# Tuning an antibody Fv against thiamine S protein

The target is thiamine S protein from Methanoplanus: MRCKFTLTKENITKEAEFEEGTPLSDLLFNCGIIPDTVIIELNGRIIPEDEPAEEADYDVVTTASRG

The starting Fv, with heavy (HC) and light (LC) chains each numbered sequentially: VH: EVQLVESGPGLVQPSQSLSITCTVSGFSLSSRGVHWVRQSPGKGLEWLGVIWSGGSTDYNAAFISRLSITKDNSKSQVFFKMNSLQPNDTAVYYCDRYISGGGGIVYWGQGTLVTVSA VL: DVLMTQSPLSLPVSLGDQASISCRSSQTLVDSDGDIYLEWYLQKPGQSPKLLIYKGSKLIYGVPDRFSGSGSGTDFTLKISRVEAEDLGVYYCFQSLQYPPTFGGGTKLEIK

Folding the sequences together gives this model.
């Protein structure tokens, strides 16, 4: 399975390959993104990083807050 | 599935210490912070403090003199201790986990009622 | 501490009505990047609060589209386009820009 992460403030897109059931947090780590520094959005909704990844184009928004 | 479960004493005598254990599952304490919030009739919802993934803490200034949060990552447990309880500390105490990026409190424990006898 | 003032305190509605809940903060909730640190929670009887809206207007996964949030600076609004029975409970706004993070006093959405 494949998805994209668009880092919206940095204007960078990263691609990930994954097996079904893989958490979004694992894919972010594999892309060099520390999950507690970003918010994941899809279709205008915020998605918890613990959710299984889907084949989709996610927006990833860097934040100043820690989780 | 992410879960947080509070375990506390129920009843506390005035001037005594409160100890609550938060047991987490579905995530690692080495990768996420755990926050504490209480809900009381008099003060509503109050944020009390946080223990971060690396073990550092931040406390609400109103509680810093009597509050200590520690953890044991290998046991998946966070320990909340508050000294010198008074009747107005009667509340439901929650341990919480935020969504990544400080995005909001998505995961709440069920809460544990702590009553400080008058 | 940042004071969060909600109005109304109680909002009686009929099912299918529109509902509007206000939150005002004593300080701006917008950071230097333009990000809004205002959240909305719903607490149903006997339950923990549940996050509905992040950044003033962003819905959490699984929240129905009839919910919307708006506002900036110090004035924020949560709206429900058509109230359903599952929407009843107490709504809280919450700020996380300034420490300590603080909650509003709540607005009870109830059947009239």
């Amino acid at each position: 399975m494949r998805c994209k992460f668009t880092l919206t403030k940095e204007n960078i897109t990263k691609e990930a390959e994954f097996e079904e059931g893989t958490p979004l947090s694992d894919l972010l780590f594999n892309c060099g993104i520390i999950p507690d520094t970003v918010i994941i959005e899809l279709n205008g909704r915020i998605i918890p990083e613990d959710e299984p990844a889907e084949e989709a184009d996610y927006d990833v928004v860097t934040t100043a807050s820690r989780g | 599935e992410v879960q947080l479960v509070e375990s506390g004493p129920g009843l506390v005598q005035p001037s005594q210490s409160l100890s609550i254990t938060c047991t987490v599952s579905g995530f690692s304490l080495s990768s996420r912070g755990v926050h504490w919030v209480r809900q009381s009739p008099g003060k509503g919802l109050e944020w009390l403090g946080v223990i971060w993934s690396g073990g550092s803490t931040d406390y609400n200034a109103a509680f810093i003199s009597r509050l200590s949060i520690t953890k044991d990552n290998s046991k998946s447990q966070v320990f909340f201790k508050m000294n010198s309880l008074q009747p107005n500390d009667t509340a439901v105490y929650y341990c919480d986990r935020y969504i990544s990026g400080g995005g909001g409190i998505v995961y709440w424990g069920q809460g544990t009622l702590v009553t400080v006898s008058a | 501490d940042v004071l969060m003032t909600q109005s109304p305190l109680s909002l009686p509605v009929s099912l299918g009505d529109q509902a509007s809940i206000s939150c005002r903060s004593s300080q701006t909730l917008v950071d230097s990047d333009g990000d809004i640190y205002l959240e909305w929670y719903l607490q149903k009887p006997g339950q923990s609060p549940k996050l509905l809206i992040y950044k003033g207007s962003k819905l959490i996964y699984g929240v129905p589209d009839r919910f919307s949030g708006s506002g900036s600076g110090t004035d924020f609004t949560l709206k429900i386009s058509r109230v359903e029975a599952e929407d009843l409970g107490v709504y809280y706004c919450f700020q996380s820009l300034q420490y300590p993070p603080t909650f509003g006093g709540g607005t009870k959405l109830e059947i009239k």

All structures and outcomes here come from computational prediction rather than measurement, and real binding may differ.

## 1. HC I99Q

Carrying HC I99Q, the predicted complex appears less stable than the starting one. The substitution trades a branched hydrocarbon in CDR-H3 for a polar amide. Neither version can be placed reliably on the target, so no contact explains the drop. The starting sequence remains the working design.

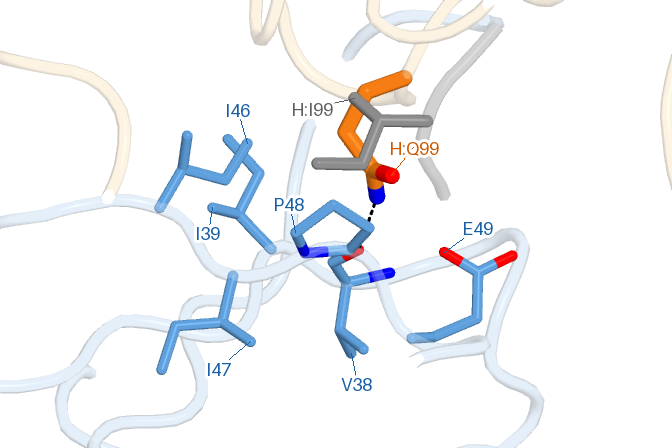
HC I99Q near target I46, P48 and E49, with the old side chain in gray, the new one in orange and target residues in blue. Each close-up shows one of several predicted models, with close polar atoms joined by dashes; only those that persist from model to model count as bonds in the text.

## 2. HC Y107T

Bearing HC Y107T, the Fv is predicted to bind less strongly. Threonine keeps a hydroxyl at this CDR-H3 position but gives up tyrosine's ring and reach. The docking is still too uncertain to say what that costs at the interface, and the tyrosine stays.

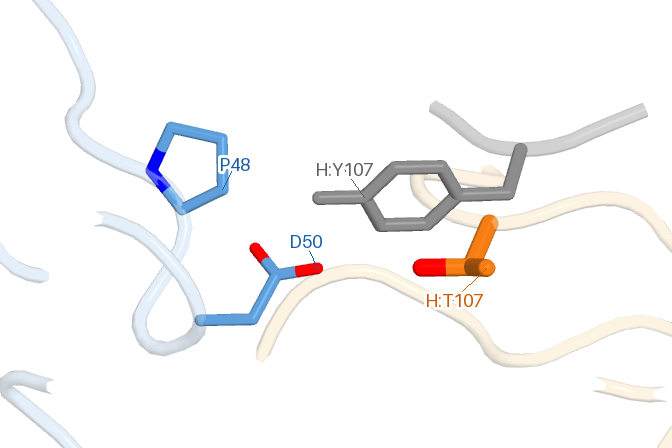
HC Y107T with target P48 and D50.

## 3. HC G103D + LC D33P

The predicted binding call for HC G103D + LC D33P is essentially no change. The pair adds a negative charge to CDR-H3 and swaps one in CDR-L1 for a rigid proline. Neither new residue engages the target consistently, and neither is kept.

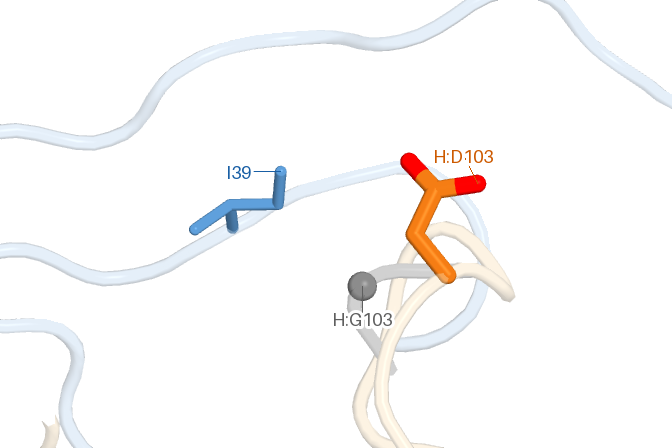
HC G103D with target I39.

## 4. HC R32L + LC Y37L

Looking at HC R32L + LC Y37L, the computed binding verdict is neutral. Leucines replace a charged residue in CDR-H1 and an aromatic one in CDR-L1. With the Fv's position unresolved both before and after, this says little about either site. The working design is unchanged.

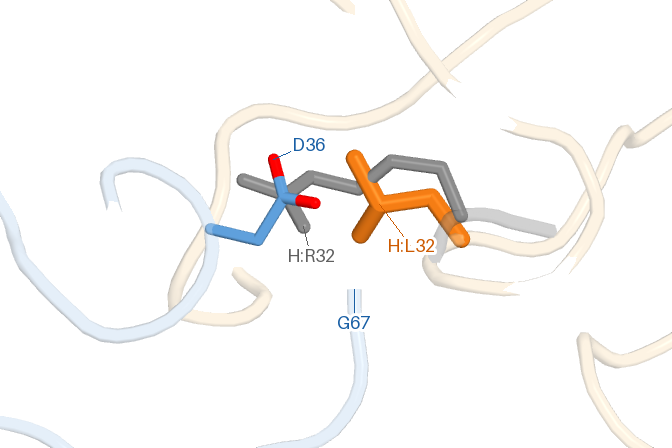
HC R32L with target D36 and G67, the old binder overlaid on the new pose.

## 5. LC Y54L

LC Y54L against the working design gives a large predicted advantage to the variant. The Fv now settles into a defined pose, with this framework leucine, just ahead of CDR-L2, resting against target I46.

Leucine and isoleucine make a natural hydrophobic pair, and the smaller side chain may let the surfaces meet in a way tyrosine does not. That is an inference, since there is no trustworthy earlier pose to compare. This becomes the working design.

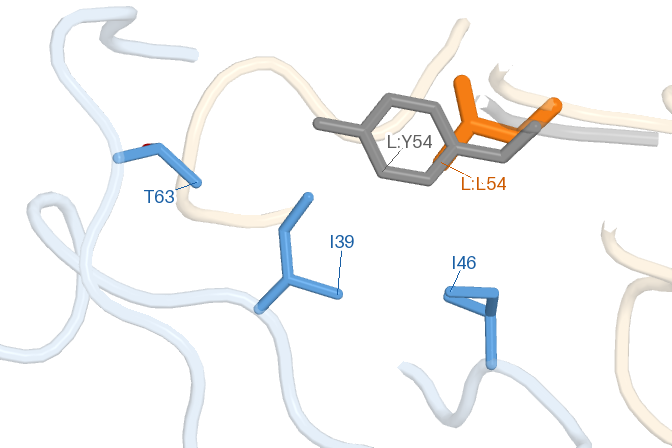
LC Y54L with target I39, I46 and T63.

## 6. HC D58H + LC L59P

After HC D58H + LC L59P, the Fv is predicted to bind more loosely. HC position 58, in CDR-H2, stays clear of the target with either residue. In CDR-L2, proline preserves the leucine's contact with target R45 and its main-chain hydrogen bond with target I46. HC W52 and LC Y37 even pick up contacts with target G67 and R66, respectively.

These contacts do not explain the loss. Proline may strain the loop, but the two substitutions cannot be separated, and both are dropped.

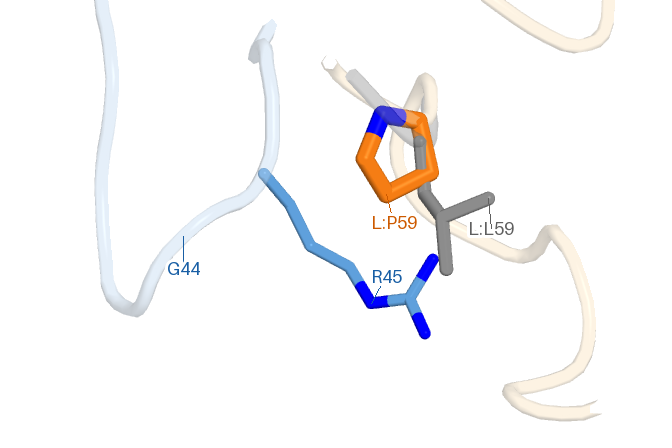
LC L59P with target G44 and R45.

## 7. HC R32N + HC I99T

Carrying HC R32N + HC I99T, the modelled complex appears much less stable than the working design. HC R32 lies against target D36 and E49 and forms a salt bridge with E49, which the shorter, neutral asparagine only grazes. Threonine at HC 99 gains a hydrogen bond to E49 but gives up isoleucine's nonpolar contact with target P48.

Nearby, HC Y107 loses its packing against target D50, and LC Y61 lets go of target P48 and its hydrogen bond to E51. The grip on this whole loop seems to loosen, though neither substitution can be blamed alone. Both are discarded.

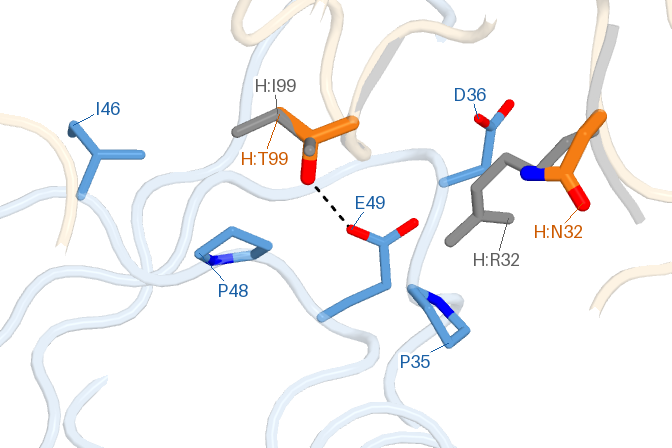
HC R32N + HC I99T with target D36, P48 and E49.

## 8. LC I60L

Bearing LC I60L, the Fv is predicted to bind more strongly. Isoleucine at this CDR-L2 position touches target I46. Leucine keeps that contact and also reaches target P48, while its backbone hydrogen-bonds to target R45.

The two side chains are isomers, so the gain probably comes from shape: branching one carbon farther from the backbone appears to suit this nonpolar patch. LC L60 joins the working design.

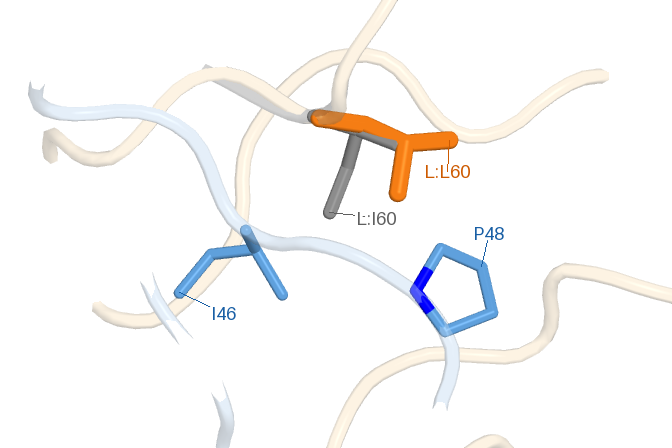
LC I60L with target I46 and P48.

## 9. HC Y98V

The predicted call for HC Y98V is no real change in binding. The CDR-H3 tyrosine has no lasting contact here, whereas valine sits against G67, the target's last residue. A glycine at a chain end offers little surface, which may be why the contact adds nothing. The tyrosine stays.

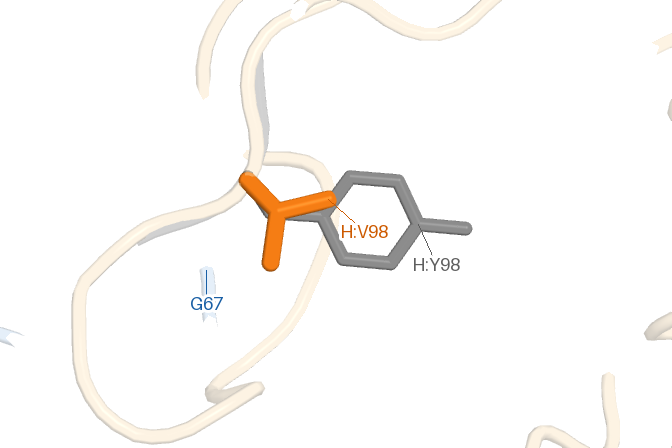
HC Y98V with target G67.

## 10. LC Y99S

Looking at LC Y99S, the predicted binding verdict is neutral. Neither tyrosine nor serine at this CDR-L3 position holds on to the target, so removing the ring plausibly has little to disturb. The substitution is not carried forward.

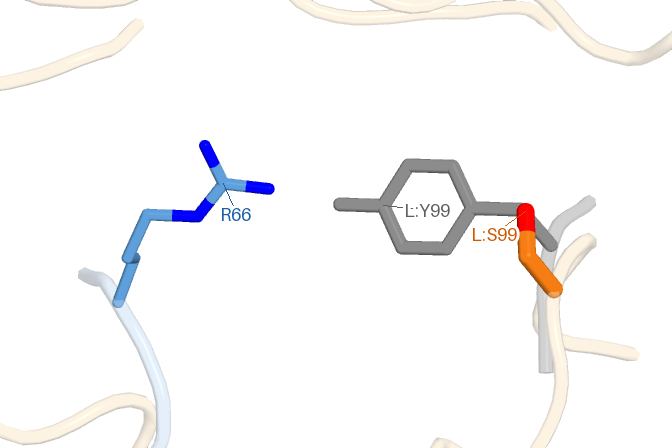
LC Y99S with target R66.

## 11. HC R32G

HC R32G against the working design gives a large predicted advantage to the working design, which stays. Glycine removes both the salt bridge and the packing with target E49.

CDR-H3 rearranges too. HC S100 and G101 lose their hydrogen bonds to the backbone of target V38, and S100 no longer lies against E49. New contacts form, from S100 to target D36 and from HC V106 and Y107 to target P48, but evidently do not compensate. HC 32 seems to need a side chain that reaches E49.

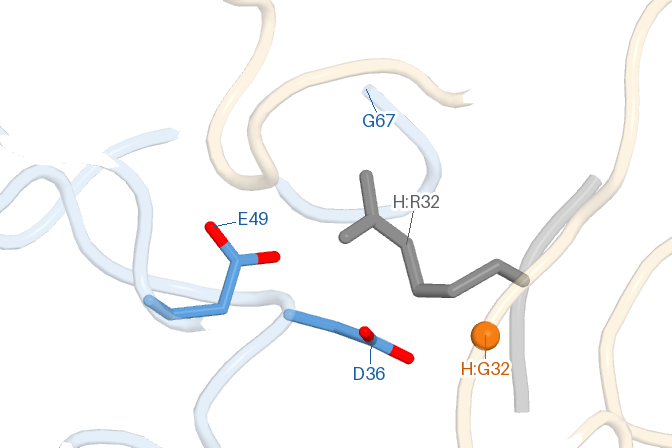
HC R32G with target D36, E49 and G67.

## 12. HC R32Y + HC G33S

After HC R32Y + HC G33S, the Fv is expected to bind more loosely. Tyrosine still lies against target E49, with a hydrogen bond in place of the salt bridge. Next door in CDR-H1, serine loses the glycine's faint contact with target G67.

The cost could come from giving up the charge pair, or from adding a side chain where the loop prefers glycine. This design cannot tell those apart, and the pair is set aside.

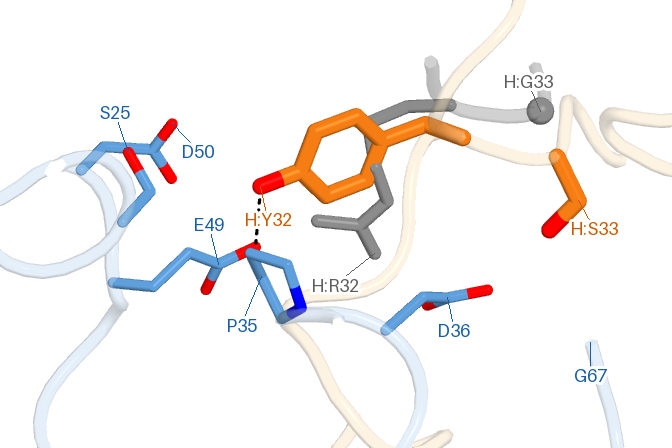
HC R32Y + HC G33S with target D36, E49 and G67.

## 13. LC L54Y

Carrying LC L54Y, the predicted complex appears far less stable than the working design. The restored tyrosine touches target I39 as well as I46, HC G101 gains a backbone hydrogen bond to target D36, and LC Y61 reaches target I47. Meanwhile, the salt bridge between LC D35 and target K9 disappears.

More contact is not necessarily a better fit, and the larger ring may push the surfaces out of register. The result agrees with design 5, and leucine stays.

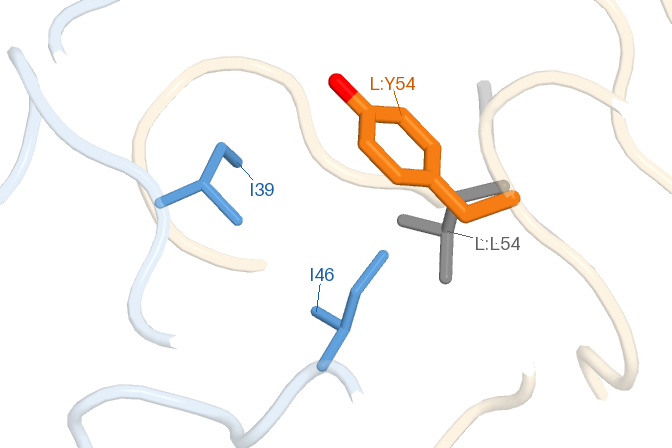
LC L54Y with target I39 and I46.

## 14. HC Y107S

Bearing HC Y107S, the Fv is predicted to bind much less strongly. Tyrosine lies against target D50 and hydrogen-bonds to it, while serine does neither. HC V2 also loses D50, and LC Y61 gains target I47 but loses P48 and its hydrogen bond to E51.

The ring probably both delivers the hydroxyl to D50 and supports its neighbors, which would fit the loss with threonine in design 2. The tyrosine is retained.

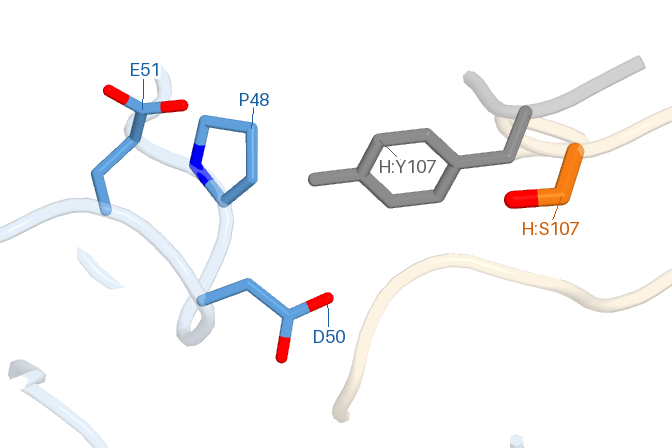
HC Y107S with target P48, D50 and E51.

## 15. LC L59R

The computed binding call for LC L59R is about no change. Arginine brings a positive charge close to target R45, yet keeps leucine's packing there and the main-chain hydrogen bond with target I46. LC L60 loses its backbone bond to R45, while LC Y61 gains a contact with target I47.

This position may matter mainly through its backbone, with a flexible side chain able to ease the repulsion. The working design keeps leucine.

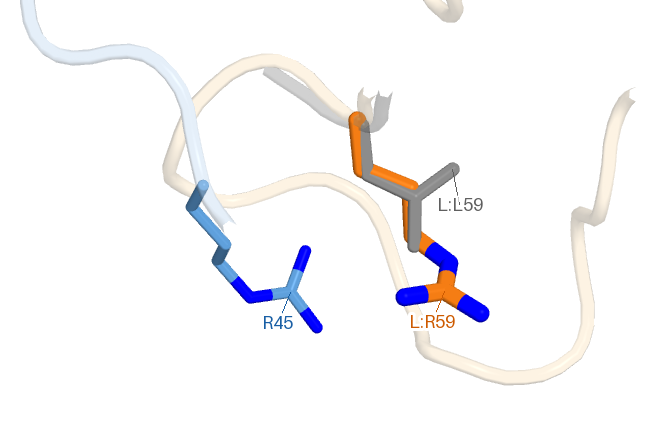
LC L59R with target R45.

## 16. HC R32Y + HC S100W

Looking at HC R32Y + HC S100W, the predicted binding verdict is favorable. Tyrosine again trades the salt bridge with target E49 for a hydrogen bond. In CDR-H3, serine touches target D36 and E49 and hydrogen-bonds to the backbone of V38. Tryptophan gives up that bond but keeps the hydrogen bonds to E49, and it spreads onto target P35, V38 and the helix residues S25 and L28. HC G101 loses its bonds to the target's main chain at D36 and V38, though its backbone still bonds to D36.

The indole suits a site that mixes nonpolar surface with an acidic partner. Since HC R32Y also appears in the weaker design 12, tryptophan is the likelier source of the gain, but it is never tested alone. Both substitutions enter the working design.

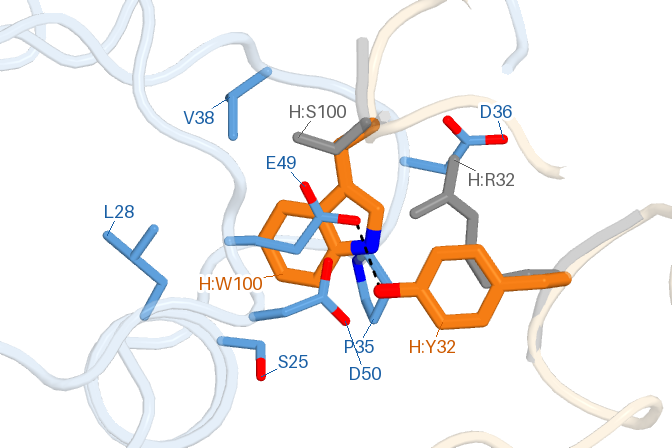
HC R32Y + HC S100W with target S25, L28, P35, D36, V38 and E49.

## 17. HC G101M

HC G101M against the working design gives a large predicted advantage to the working design. The CDR-H3 glycine uses its backbone to hydrogen-bond with target D36 and T63. Methionine bonds to the main chain of D36 and lies against D36 and R66, but loses the bond to T63.

HC W100 shifts away from target S25 and L28 toward I39 and T63. HC Y98 loses a contact it now has with target G67, and LC K55 meets target I39. Glycine's small size and flexibility probably let the tryptophan seat properly, so it stays.

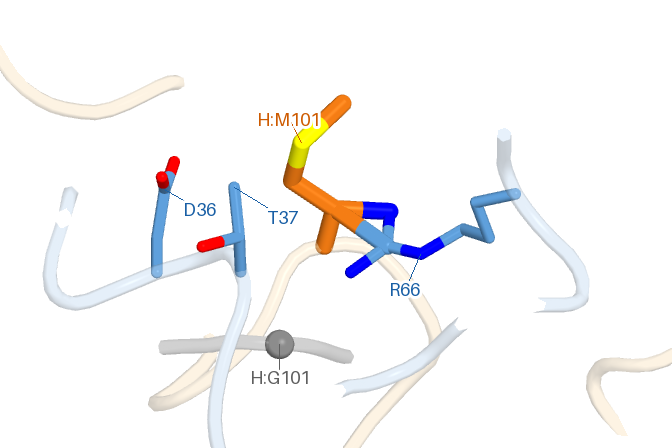
HC G101M with target D36, T37 and R66, the old binder overlaid on the new pose.

## What this target wants from a binder

The best design overall is design 16, carrying HC R32Y + HC S100W + LC Y54L + LC I60L. It has a confidently modelled interface and is predicted to bind far better than the starting Fv.

Its sequence is: VH: EVQLVESGPGLVQPSQSLSITCTVSGFSLSSYGVHWVRQSPGKGLEWLGVIWSGGSTDYNAAFISRLSITKDNSKSQVFFKMNSLQPNDTAVYYCDRYIWGGGGIVYWGQGTLVTVSA VL: DVLMTQSPLSLPVSLGDQASISCRSSQTLVDSDGDIYLEWYLQKPGQSPKLLILKGSKLLYGVPDRFSGSGSGTDFTLKISRVEAEDLGVYYCFQSLQYPPTFGGGTKLEIK

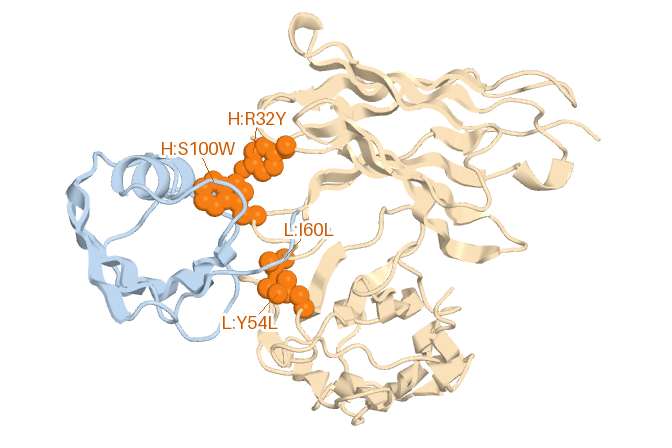
The final complex, with the target in pale blue, the Fv in pale orange and side chains that differ from the start as orange spheres.

The predictions favor a binder that grips the target loop from R45 to E51. On the light chain, they prefer leucines at LC 54 and 60 against target I46, with L60 also covering P48. LC L59 and Y61 make main-chain hydrogen bonds with I46, and Y61 also bonds to E51. Salt bridges from LC K58 to target E41 and LC D65 to target R45 flank this patch, although neither is tested directly.

On the heavy chain, the predictions favor long hydrogen-bond donors for the target's acidic residues: Y107 for D50, and arginine or, alongside W100, tyrosine at HC 32 for E49. HC R97, also untested, pairs with both acids, and HC I99 gives target P48 a nonpolar partner. The preferred CDR-H3 places a large aromatic at HC 100 against target L28, P35 and V38, followed by glycine at HC 101.

The predictions argue against short side chains at HC 32 or 107, a polar residue at HC 99, tyrosine at LC 54 and bulk at HC 101. The single substitutions tried at HC 98, LC 59 and LC 99 make little predicted difference.